# A nanobody against the FAD assembly factor SdhE

## The starting design

The starting design was a 116-residue nanobody (VHH) modelled against bacterial SdhE, which helps attach FAD to succinate dehydrogenase. All structures and binding effects described here were computed, and none were measured.

Target sequence: MPQPETSERRKRLLHRSRYRGCLEADILLGRFAAAHLPAFDDRLLDQFEALLEEPDVDILAWVTGRLPVPARHDNDVMHLLRRFRPAG

Starting nanobody: EVQLVESGGGQVETGGSLRLSCQASGSLDDIDLVAWFRQRPGKEREFVATIMIETGRTTYGSSVKGRFTISRDNAKSTVYLQMNSLKPEDTAVYYCYAILPPSSSWGQGTQVTVSS

Residues are numbered sequentially along each chain, not by an antibody scheme. The nanobody's framework residues F37 and F47 and CDR1 residue L33 gathered around target A39. CDR2 reached from that helical patch to target D76, H79, L80 and R83, while CDR1 also met R83. CDR3 touched target A35, H36, R83 and F84. Each round mutated the current lead, the best design up to that point, and was compared with it.

## The base of CDR3 and the CDR1 loop

In round 1, the predicted effect of Y97R on binding was strongly unfavorable. Y97, at the base of CDR3, had hydrogen-bonded to the backbone of target A35. The arginine variant could not be placed reliably on the target, so its contacts were unknown. A flexible, charged side chain may be a poor substitute for a rigid ring beside this small nonpolar residue.

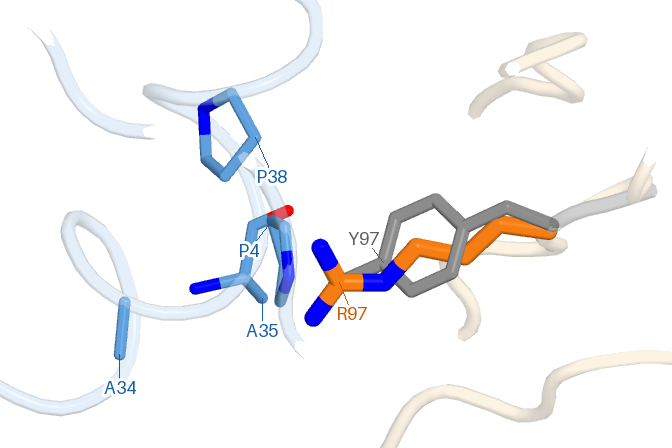
Y97R laid onto the earlier design's pose near target A34, A35 and P38, with the old side chain gray, the new one orange and target residues blue. Throughout, dashed lines are the polar contacts of just the one model drawn; the text counts only contacts that most of the models share.

Round 2 tested D29G in CDR1, and the bottom line was essentially unchanged predicted binding. The aspartate had only grazed target R83, as did the glycine, so the acid probably contributed little. The starting design remained the lead.

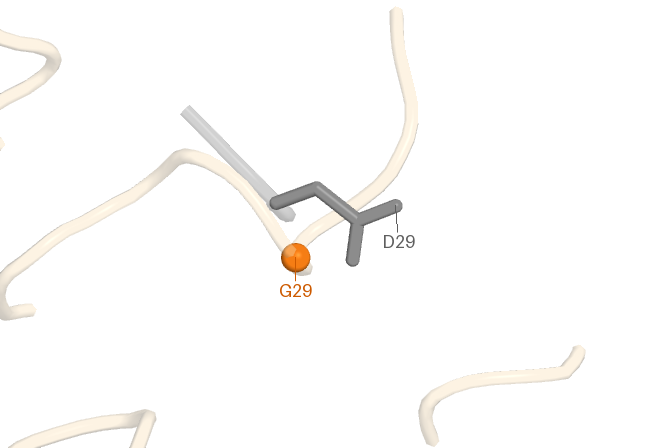
D29G, with no target residue close enough to be drawn.

Round 3 evaluated D30P/D32H, also in CDR1, and the result was predicted to bind about as tightly as the current lead. P30 lost the backbone hydrogen bond that D30 had made to target R83. D32 had formed a salt bridge with R83 and packed against it and target L80, whereas H32 lay against R83 and F84. Binder E54 also gained packing on R83. The new packing may have offset the lost polar contacts, but neither mutation was kept.

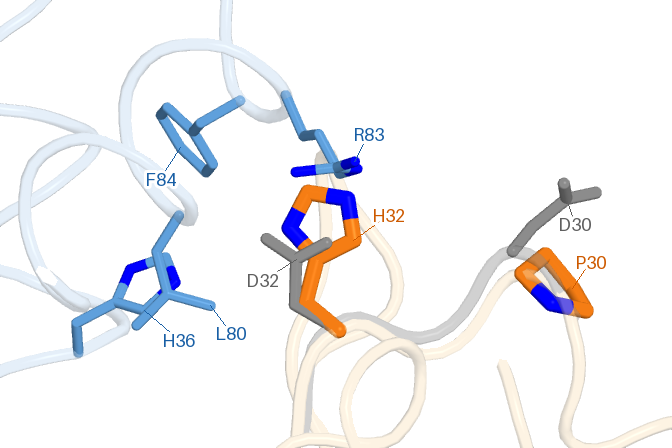
D30P/D32H with target H36, L80, R83 and F84.

## CDR2 and CDR3 along the target helices

With T50F in place in round 4, the target was predicted to be engaged far worse than by the current lead. T50 in CDR2 had hydrogen-bonded to the backbone of target A39, and the variant had no dependable binding pose. Phenylalanine lacks the hydroxyl for that bond and probably crowded a site already flanked by framework rings.

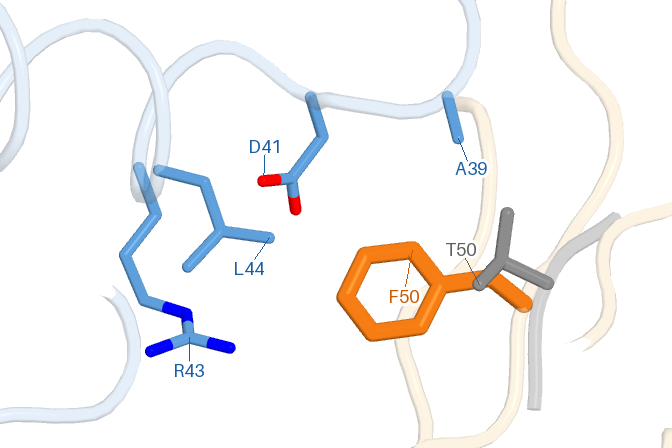
T50F with target A39, D41, R43 and L44.

In round 5, P101E had a strongly unfavorable predicted effect. P101 in CDR3 had rested against target R83 and F84, and the glutamate variant yielded no trustworthy complex. Although an acid might seem suited to a nearby arginine, the proline's compact ring and constrained backbone probably mattered more.

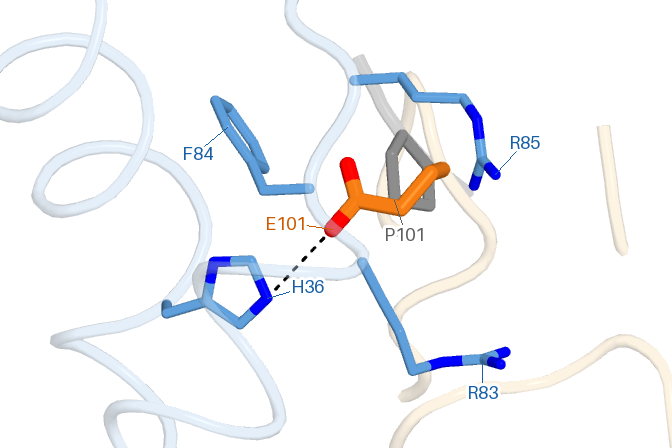
P101E with target H36, R83, F84 and R85.

For M52L in round 6, the bottom line was improved predicted binding. In CDR2, M52 had touched target L44, D76 and L80, while leucine touched only D76. Elsewhere, binder D32 traded its packing on target R83 for a hydrogen bond to H36, and binder E54 gained packing on target H79. The shorter, less flexible leucine may have let its neighbors settle better. This variant became the lead.

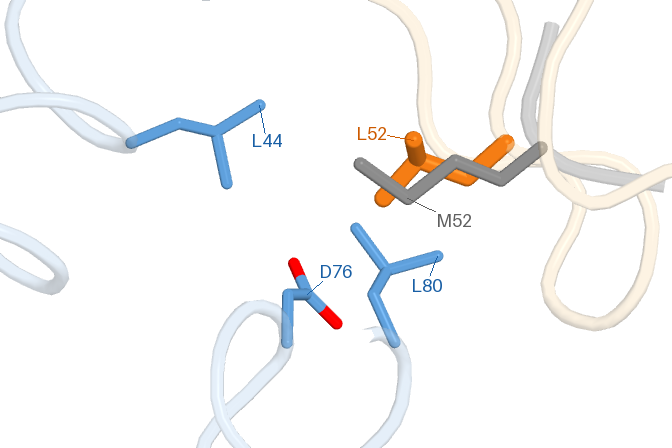
M52L with target L44, D76 and L80.

Round 7 evaluated E54T in CDR2, which gave a looser predicted binder than the current lead. Threonine kept the glutamate's hydrogen bond and packing with target H79, but replaced its salt bridge to target R83 with simple packing. Losing negative charge near that arginine was a plausible cause, and E54 stayed.

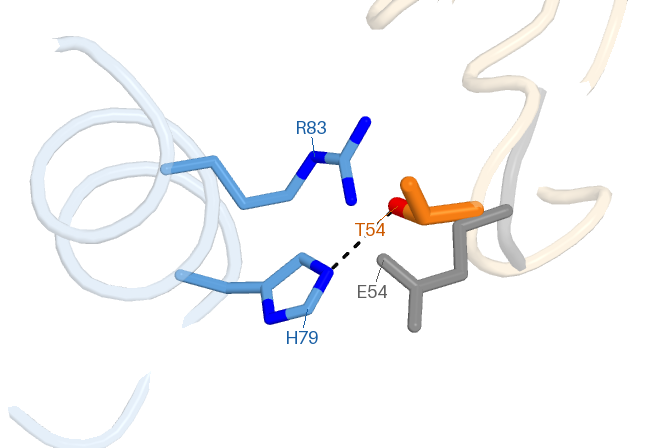
E54T with target H79 and R83.

With I99P in round 8, the modelled engagement of the target was worse than the current lead's. Both residues packed against target A35 and H36, but framework F37 lost its contact with target A39. Proline may have bent CDR3 enough to disturb the neighboring patch, so I99 was retained.

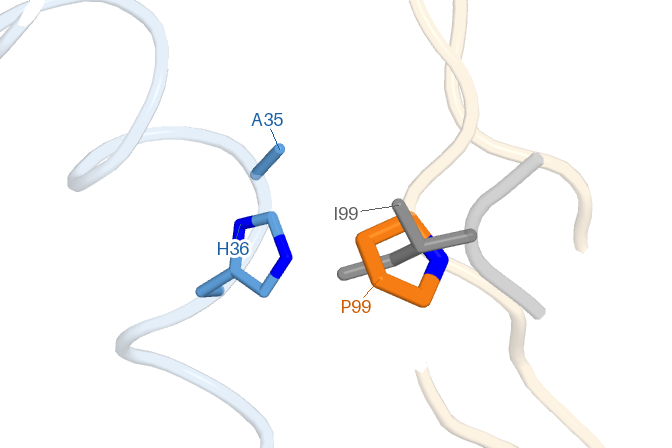
I99P with target A35 and H36.

## The CDR3 tip and the outer part of CDR2

In round 9, the predicted effect of P102Y was favorable. P102 in CDR3 had just brushed target F84, whereas tyrosine packed against target R85. Binder P101 gained packing on R83 and a backbone-to-backbone hydrogen bond with R85. Binder D32 regained packing on R83 but lost its contacts with target H36 and L80, and the salt bridge from binder E54 to R83 disappeared. Removing the second of two consecutive prolines may have freed CDR3 to align with the target's terminal loop, outweighing those losses. P102Y joined M52L in the lead.

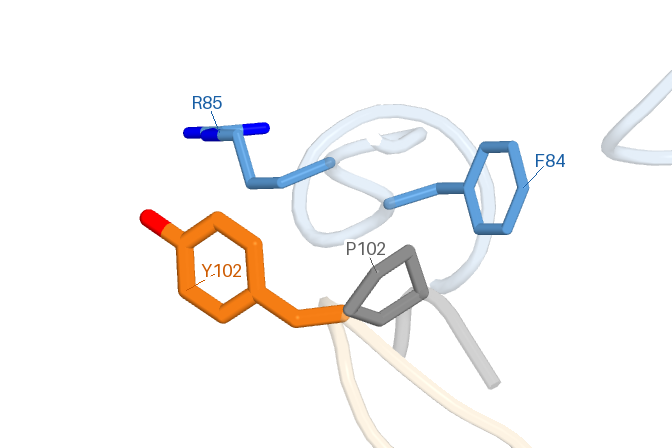
P102Y with target F84 and R85.

Round 10 combined Y97R/P101A, and the bottom line was much poorer predicted binding. The lead's Y97 bonded to the backbone of target A35, and its P101 lay along target R83 and R85, but the variant had no credible pose. Y97R alone had been similarly damaging, so the alanine's own effect could not be judged.

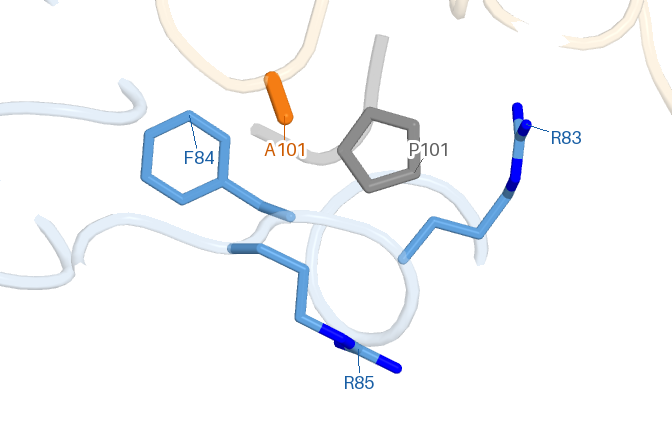
P101A with target R83, F84 and R85.

Round 11 evaluated R57Y in CDR2, giving a binder predicted to be about as tight as the current lead. R57 had packed against target D76 and formed a salt bridge with it, but also sat near the like charge of target R43. Tyrosine packed against R43 instead. Losing an attraction and a repulsion together may have balanced out, and R57 stayed.

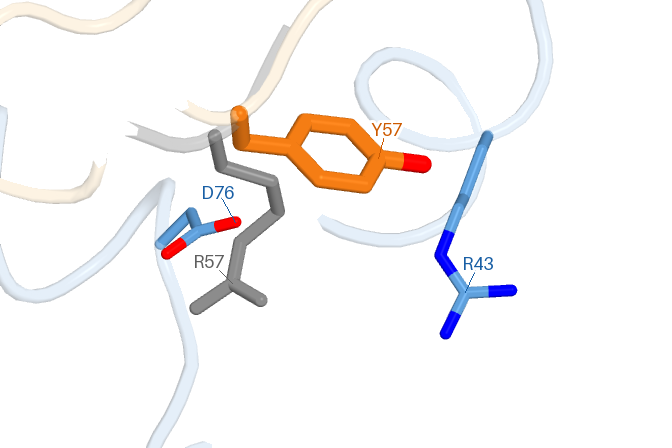
R57Y with target R43 and D76.

With R57H/P101Q in round 12, the target was predicted to be engaged far worse than by the current lead. H57 hydrogen-bonded to target R43 and D76, giving up the salt bridge. Q101 kept the backbone bond and packing with target R85, and swapped packing on R83 for a hydrogen bond to its backbone. Binder Y102 also reached target G88. These contacts did not explain the drop. Loss of the proline would fit round 5, but neither mutation was tested alone.

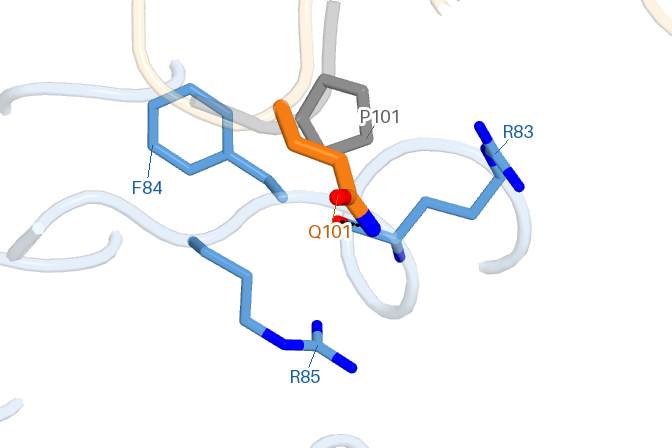
P101Q with target R83, F84 and R85.

In round 13, T55S/L100D had a favorable predicted effect. Neither T55 in CDR2 nor L100 in CDR3 had held a consistent contact with the target. Afterwards, S55 only grazed target D76, and D100 still had no lasting partner. Direct contacts did not account for the gain, and neither mutation could be credited separately. Both were carried forward.

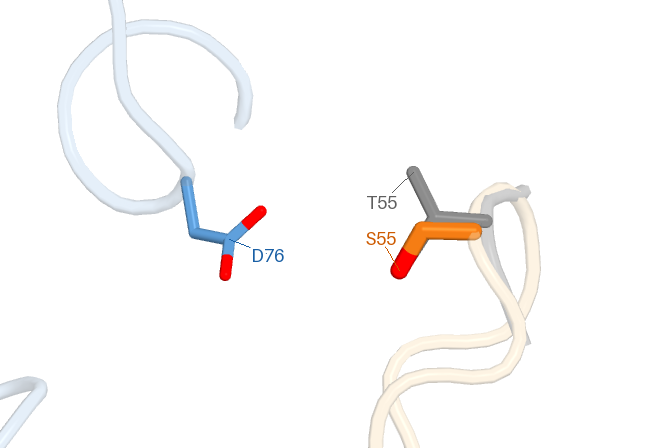
T55S with target D76.

Round 14 tried R57Y on this updated lead, and the bottom line was no real change in predicted binding. In place of arginine's contacts with target D76, tyrosine packed against target D41, R43 and L44 and hydrogen-bonded to D41. Binder T59 also gained a hydrogen bond to D41. The broader contact apparently only compensated for what was lost, and R57 was kept.

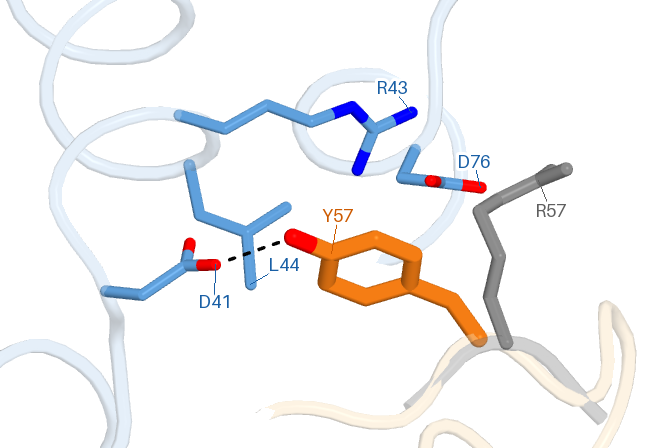
R57Y with target D41, R43, L44 and D76.

## Around target R83 and R85

Round 15 evaluated Y102T, which was predicted to bind about as tightly as the current lead. Threonine packed against target R85 as tyrosine had, although binder P101 lost its packing there. This suggested that the gain in round 9 did not require an aromatic ring and might have come from replacing proline. Y102 stayed in the lead.

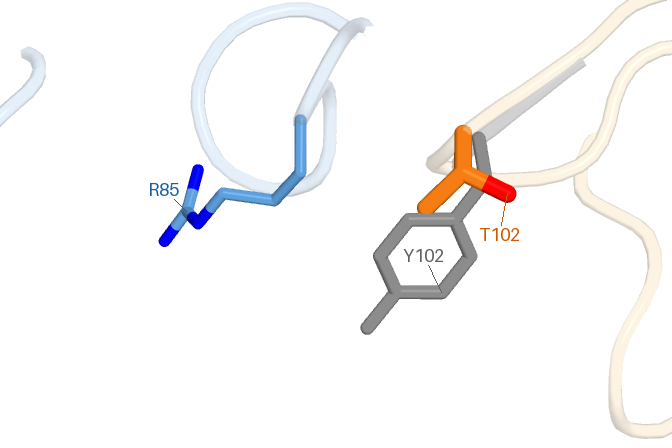
Y102T with target R85.

With D32E in round 16, modelled engagement was far worse than the current lead's. D32 had been packing against target L80 again. Glutamate lost that contact but kept the salt bridge and packing with target R83. Binder P101 lost its packing on R83, while framework R45 picked up target P2. The longer acid may have disturbed the fit around R83. Loss of L80 alone was an unlikely explanation, since it had been tolerated in rounds 3 and 9.

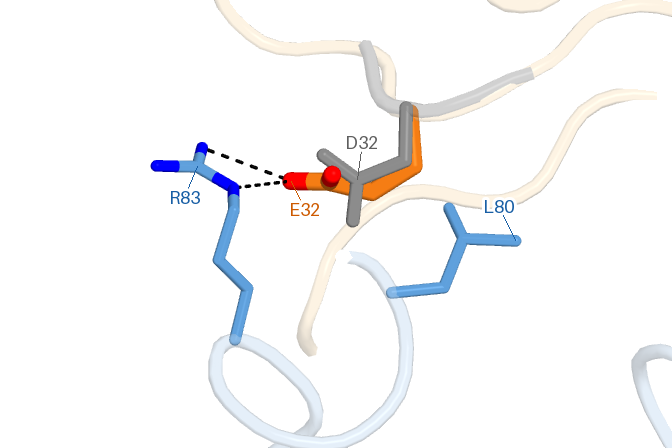
D32E with target L80 and R83.

## The final design

The best design was the lead from round 13, carrying M52L/T55S/L100D/P102Y. It was predicted to bind far better than the starting design, and its interface was modelled with confidence.

Final nanobody: EVQLVESGGGQVETGGSLRLSCQASGSLDDIDLVAWFRQRPGKEREFVATILIESGRTTYGSSVKGRFTISRDNAKSTVYLQMNSLKPEDTAVYYCYAIDPYSSSWGQGTQVTVSS

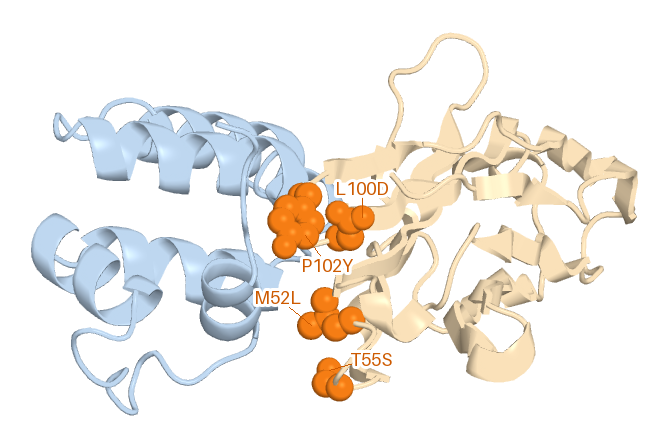
The whole final complex, with the target pale blue, the binder pale orange and side chains that differ from the start as orange spheres.

## What SdhE wants from a binder

Along target A35 to A39, the predictions favored nonpolar packing and hydrogen bonds to the target backbone. Binder L33, F37, F47 and I99 supplied the packing, while Y97 and the small, polar T50 supplied the bonds. Arginine at 97, phenylalanine at 50 and proline at 99 were changes to avoid.

Near target D76 and H79, the predictions favored leucine over methionine at binder position 52 and glutamate over threonine at 54, although the E54 salt bridge did not persist. Position 57 accepted either arginine or tyrosine. S55 and D100 were favored as a pair, for unclear reasons.

Around target R83 and R85, fit appeared to matter more than charge alone. The predictions favored keeping the short aspartate at binder position 32: histidine was tolerated alongside D30P, but glutamate was strongly disfavored. They also favored proline at 101, where every variant carrying a replacement fared far worse, followed at 102 by a residue such as tyrosine or threonine that could lie against R85.